Tuning a minibinder against yeast YHL042W

The starting design is a 76-residue minibinder that rests mainly its third and fourth helices against YHL042W, a putative uncharacterized protein of Saccharomyces cerevisiae.

Target sequence, possibly one domain of the protein: QEWFSFEMNRSCSMKVEHRMQFLSTIISEHQKSDVNCWDQIAKKMNVYLFEQKVSGSDVFFLDGADCERFFERNFLRYLPSRKSSHPDLPIAELLPYIRKADIACAGKQLI

Starting binder: MMKTLEEVVREYERDLAGLSPAERREAARIELEMVRTMRRGKSEENEREVQRLFVLASQRLGARPAKKVLLHAMRQ

The predicted pose of the binder on its target:
Amino acid sequence: QEWFSFEMNRSCSMKVEHRMQFLSTIISEHQKSDVNCWDQIAKKMNVYLFEQKVSGSDVFFLDGADCERFFERNFLRYLPSRKSSHPDLPIAELLPYIRKADIACAGKQLI
Amino acid sequence: MMKTLEEVVREYERDLAGLSPAERREAARIELEMVRTMRRGKSEENEREVQRLFVLASQRLGARPAKKVLLHAMRQ
């Protein structure tokens, strides 16, 4: 039963460059499409992470819902509007990209 | 024991009804290869091979079918 522990291992294994690629993929896919992008983001990230040989066999995203959950839990929670006045973002350099990804997602409808 | 290809295809007639018969057969082949890999033991090489098969399933069949293939393999 411990073949895969997706969310915990994913959070530990993704480096700054992989997290930047995730945010960039969210931004670019939502700019290209008026429809549900999360399954497409999952597919693209899974190819990317495999090609990057990211450690741990379970860093990949099961589906778009998994991708969206990872974004919410590991990125959006650090936005100032969703934390106290002193947010403690582990990688402060990501904040501008998290804001941009949040904006890109806003107003899209899932079909 | 491992299911036969035909047994898995029959299960997918219900669980992946939206795929074509050829796609369901491909899904079944991928599931069985995942199971074979998992049964060799948990190692870095075998984990990468399961990951490869999941990415393959996602590319050929789509994200939702690939998730079902992986979950079916994990249940065996």

Helix 3 runs across target Trp3, Phe4, Phe50, Phe60 and Leu62, while helix 4 forms salt bridges from binder Arg64 to target Asp39 and from binder Lys67 to target Asp63. All structures here are computed, and each effect is judged from the modelled interface rather than measured. Every candidate carries substitutions in the current lead, initially the starting design. Residues belong to the binder unless marked as the target's.

The first candidate combines Arg52Leu and Phe54Val in helix 3, where arginine lies against target Phe50 and phenylalanine against target Phe60 and Leu62. The predicted effect is negative. No reliable pose emerges, and although valine may leave a hydrophobic gap, either substitution could be responsible.

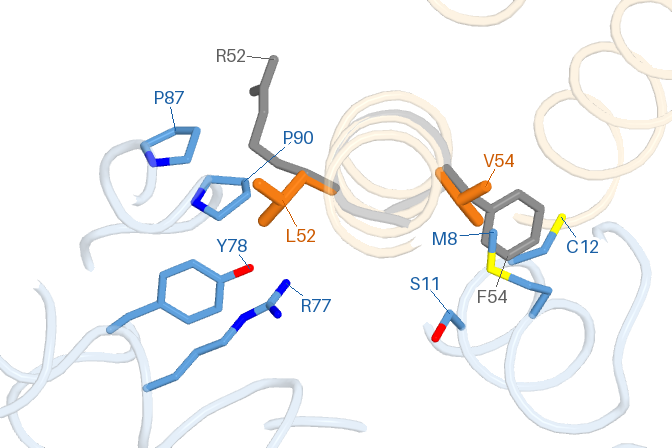
Arg52Leu and Phe54Val near target Met8 and Tyr78, with the old binder overlaid on the new pose, old side chains gray, new ones orange and target residues blue. Only one of the repeated predictions is pictured each time, with dashes for its possible hydrogen bonds; some don't hold up in repeat predictions, and the text doesn't count them.

Asn46Phe and Gln59Ile replace polar helix 3 residues that graze target Trp3 and Val47, respectively. Together they have a negative predicted effect. The binder's placement is uncertain, so contacts offer no explanation.

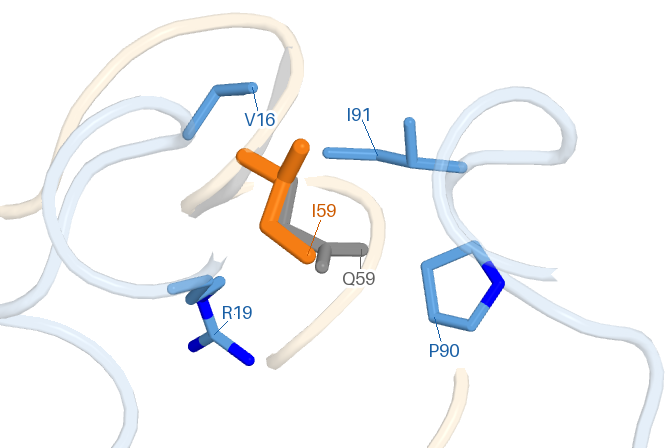
Gln59Ile near target Val16 and Ile91, with the old binder overlaid on the new pose.

Val55His changes a helix 3 residue that rests on target Asn46. The prediction is negative. There is no dependable pose, but a larger, polar ring may fit poorly where valine sat.

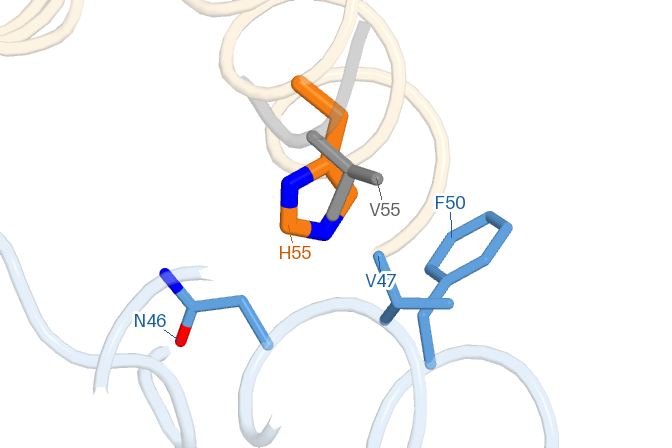
Val55His with target Asn46, Val47 and Phe50.

Gly41Tyr alters the loop before helix 3, where glycine just brushes target Trp3. Its predicted effect is also negative. The docking is unresolved; possibly the loop needs glycine's backbone freedom.

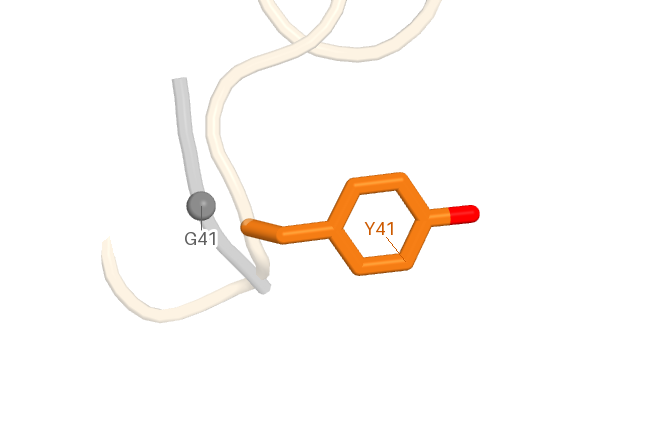
Gly41Tyr, with no target residue near enough to draw.

Arg48Glu reverses the charge of a helix 3 residue lying on target Phe50. The computed effect is negative. With no trustworthy pose, repulsion from this rather acidic target face is only a guess.

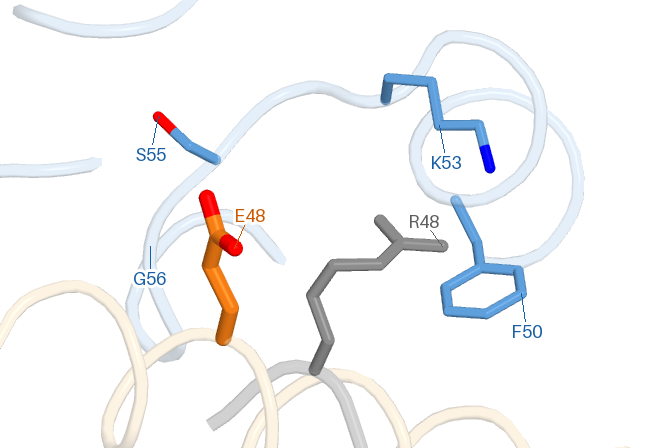
Arg48Glu beside target Phe50 and Lys53.

Gln51His and Lys67Arg come together. The glutamine touches target Phe50 and Phe60, while the lysine meets target Leu62 and pairs with target Asp63. The predicted effect is neutral, and the current lead stays. Arginine preserves the charge, but the pose is too uncertain to say whether the salt bridge survives.

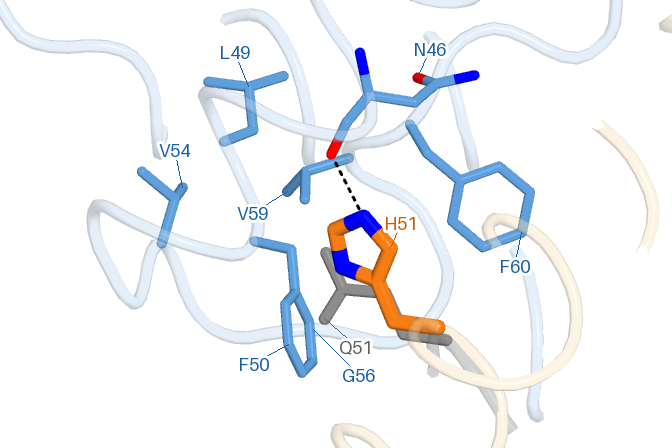
Gln51His among target Phe50, Val59 and Phe60.

Met74Gln replaces a helix 4 residue touching target Phe4. The prediction is essentially unchanged, and methionine is retained. Glutamine lies against target Trp3 and Phe4 and hydrogen-bonds to their backbone, gains perhaps offset by losses such as the contact of Leu70 with target Phe60.

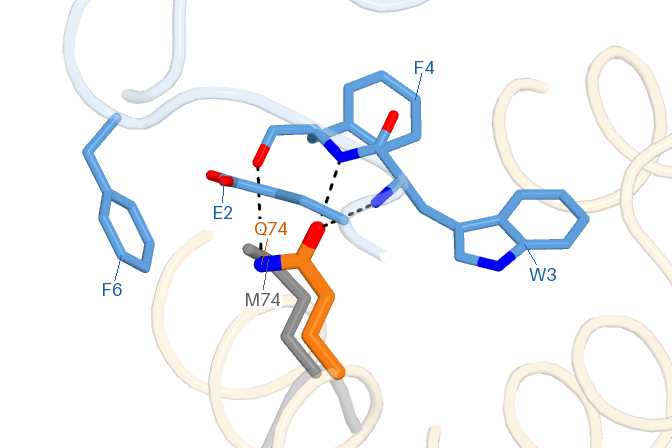
Met74Gln beside target Trp3 and Phe4.

Phe54Ile removes the ring that meets target Phe60 and Leu62. Here the predicted effect is negative. No pose is secure, but both candidates with a smaller, branched residue here fare worse, suggesting that the ring's reach matters.

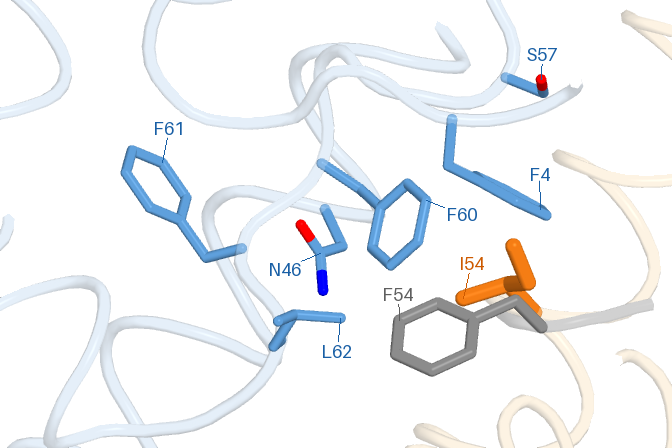
Phe54Ile near target Phe60 and Leu62.

Glu47Ile changes a helix 3 residue lying against target Trp3 and Ser57. The predicted effect is positive, and this candidate becomes the current lead. Isoleucine contacts target Trp3, Phe4 and Gly56, an aromatic-rich patch that probably suits a hydrocarbon better than a charge, which is costly to bury.

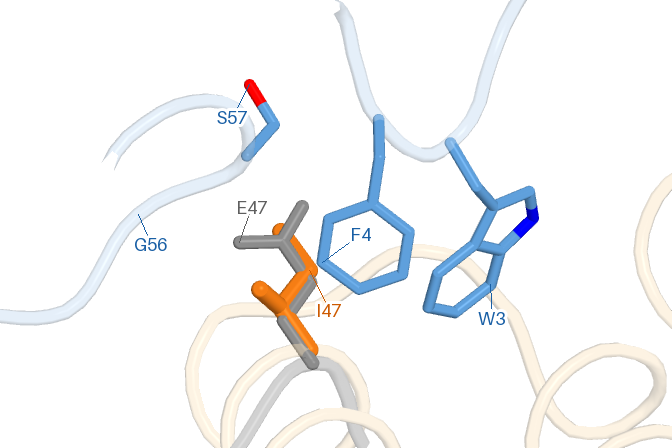
Glu47Ile with target Trp3, Phe4, Gly56 and Ser57.

Ser58Trp, farther along helix 3, replaces a serine that scarcely reaches target Lys43. A slightly positive predicted effect carries it into the current lead. Tryptophan spans target Asp39, Ala42, Lys43, Leu62 and Asp63. The gain may be small because Val55 loses packing with target Val47, as does Lys67 with target Asp63.

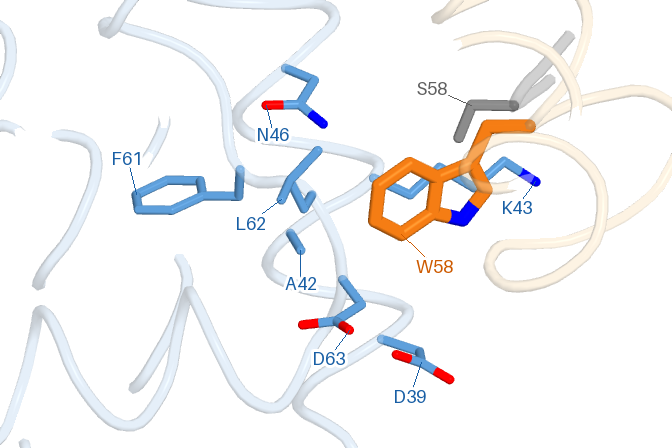
Ser58Trp with target Asp39, Ala42, Lys43, Leu62 and Asp63.

Ala63Val enlarges a helix 4 residue that now only skims target Asp39 and Leu62. The effect is predicted to be negative. Valine finds no lasting contact, Trp58 loses target Leu62, and the binder's N-terminus meets the target, suggesting that the branched side chain shifts the docking.

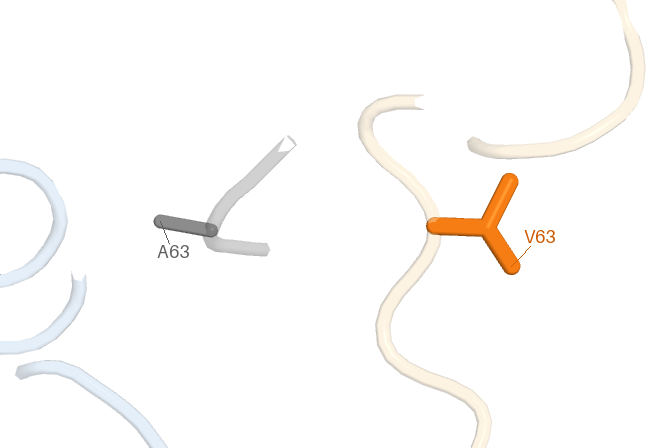
Ala63Val, with the old binder overlaid on the new pose and no target residue near enough to draw.

Leu70Ile and Leu71Glu change neighbours in helix 4, the first touching target Phe4 and the second lacking a consistent partner. The pair's predicted effect is negative. Ile70 still touches target Phe4 and Glu71 finds no steady partner, while Phe54 loses target Leu62 and Val55 loses target Asn46. Those losses may explain the result, but cannot be assigned to either substitution.

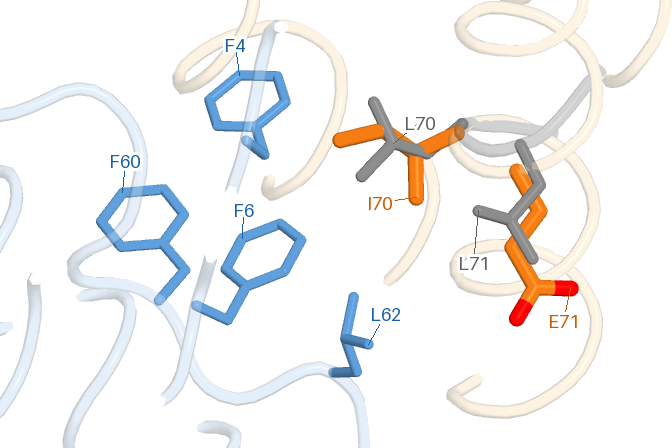
Leu70Ile and Leu71Glu near target Phe4, Phe6 and Phe60.

Arg48Phe puts a ring where arginine meets target Phe50. The prediction hardly moves, so arginine stays. Phenylalanine covers target Phe50, Lys53, Val54 and Ser55, but losses elsewhere, including the hydrogen bond from Lys42 to the target Glu2 backbone, may cancel the gain.

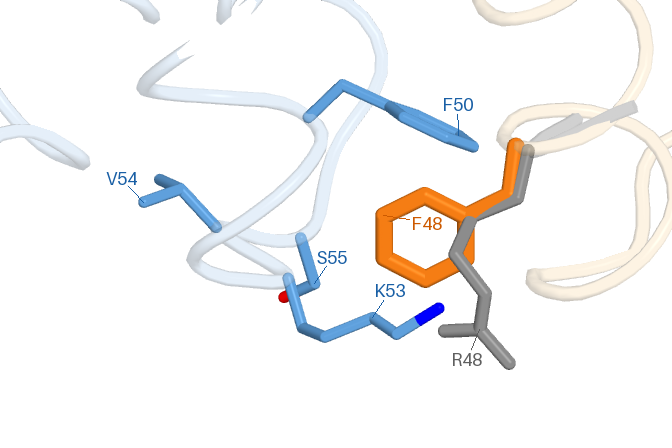
Arg48Phe with target Phe50, Lys53, Val54 and Ser55.

Ile47Trp and Arg48Asn replace the isoleucine on target Trp3 and Phe4 and the arginine on target Phe50. The predicted effect is strongly negative. No credible pose results; tryptophan may crowd its site, asparagine may be too short, or both.

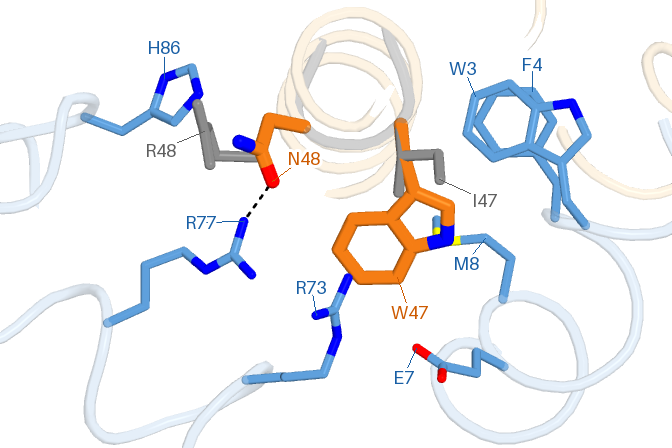
Ile47Trp and Arg48Asn near target Trp3, Phe4 and Arg77, with the old binder overlaid on the new pose.

Glu44Asn and Met74Tyr change a helix 3 glutamate grazing target Ser55 and the methionine on target Phe4. The prediction is positive, and both enter the current lead. Asn44 has no stable contact, while Tyr74 lies against target Glu2. The new ring or the removal of a negative charge could help, but their contributions are not separated.

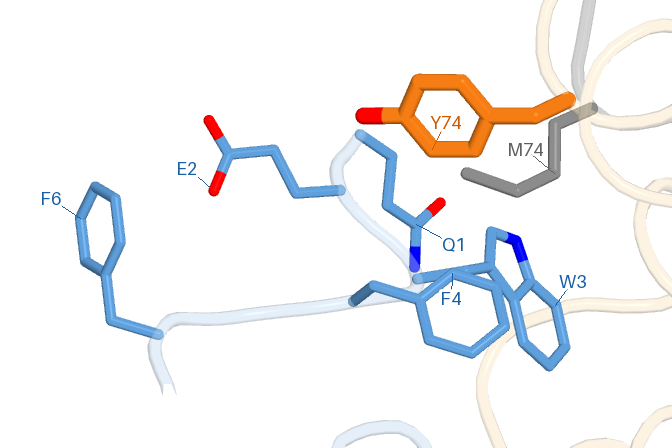
Met74Tyr near target Glu2, Trp3 and Phe4.

Asn46His and Val50Leu alter helix 3 beside target Trp3, which asparagine brushes and valine presses against. A large negative effect is predicted. The pose is unreliable, though extra bulk near that tryptophan is a plausible cause.

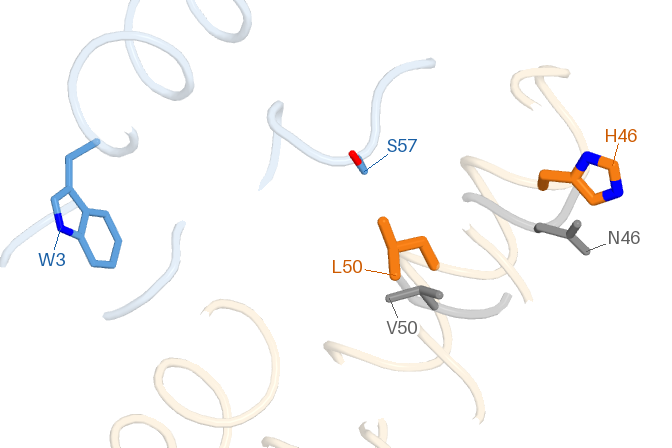
Asn46His and Val50Leu with target Trp3 and Ser57.

Trp58Phe shrinks the ring spanning target Asp39, Ala42, Lys43, Leu62 and Asp63. The predicted effect is negligible, and tryptophan remains. Phenylalanine keeps target Ala42, Lys43 and Asp63, so a smaller aromatic apparently supplies much of the useful packing.

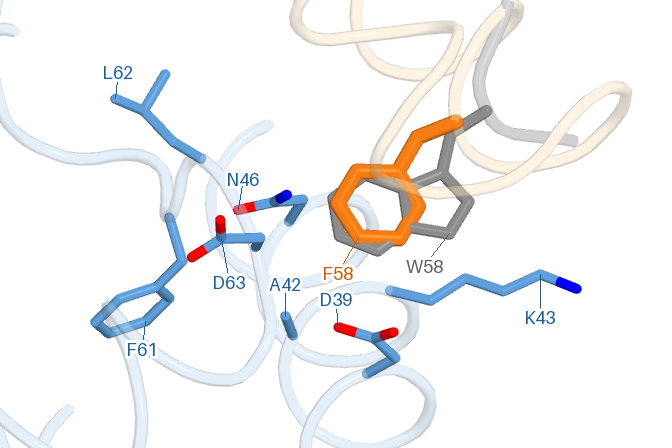
Trp58Phe with target Ala42, Lys43 and Asp63.

Leu70Ile now comes alone, replacing the leucine on target Phe4. Its predicted effect is strongly positive, making this the current lead. Isoleucine meets target Val59, Val50 meets target Asp58, and Gln51 hydrogen-bonds to the backbone of target Ser57 and Asp58, while Met38, Ile47 and Val50 leave target Trp3. The gain probably reflects this resettling onto the target loop. The earlier pairing with Leu71Glu fared differently, perhaps because of that glutamate or because Asn44 and Tyr74 were absent.

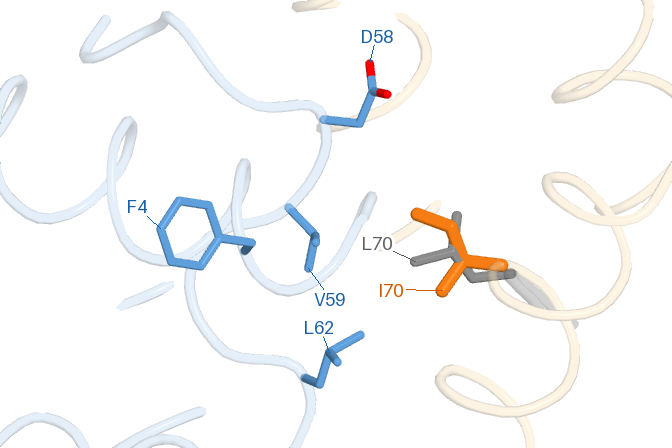
Leu70Ile with target Phe4, Asp58, Val59 and Leu62.

The best design overall carries Glu44Asn, Glu47Ile, Ser58Trp, Leu70Ile and Met74Tyr. Its interface is confidently modelled and predicted to be far better than the starting one.

Final binder: MMKTLEEVVREYERDLAGLSPAERREAARIELEMVRTMRRGKSNENIREVQRLFVLAWQRLGARPAKKVILHAYRQ

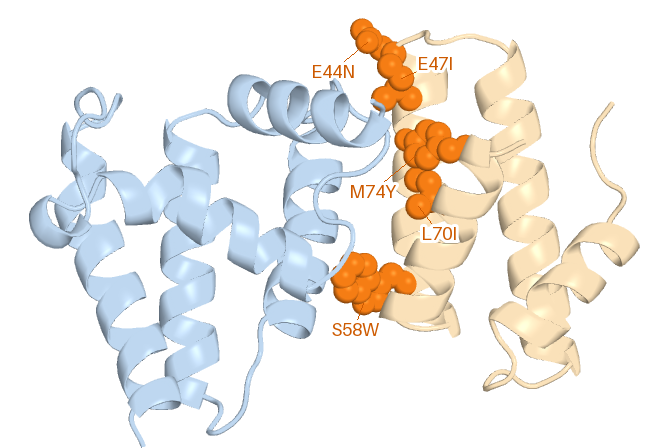
The final complex, with the target pale blue, the binder pale orange and side chains that differ from the start as orange spheres.

The predictions favor a binder that covers this target's hydrophobic side chains and engages its loop from Ser57 to Asp63. On helix 3, that means nonpolar Ile47 by target Ser57, compact Val50 on target Asp58, Gln51 bonding to the loop backbone, aromatic Phe54 on target Val59 and Leu62, and small Val55 on target Asn46. The long side chains of Arg48 and Arg52 cover target Phe50, with phenylalanine tolerated at 48, and either tryptophan or phenylalanine serves at 58.

On helix 4, the favored model has Lys67 paired with target Asp63, Ile70 on target Val59, Leu71 on target Trp3, and Tyr74 hydrogen-bonded to target Asp58. The predictions disfavor tyrosine at 41, glutamate at 47 or 48, smaller branched residues at 54, histidine at 55 and valine at 63. Paired substitutions also caution, less firmly, against extra bulk at 46, 47 and 50 and glutamate at 71. Added contacts at one position appear to help only when they outweigh what the rest of the interface gives up.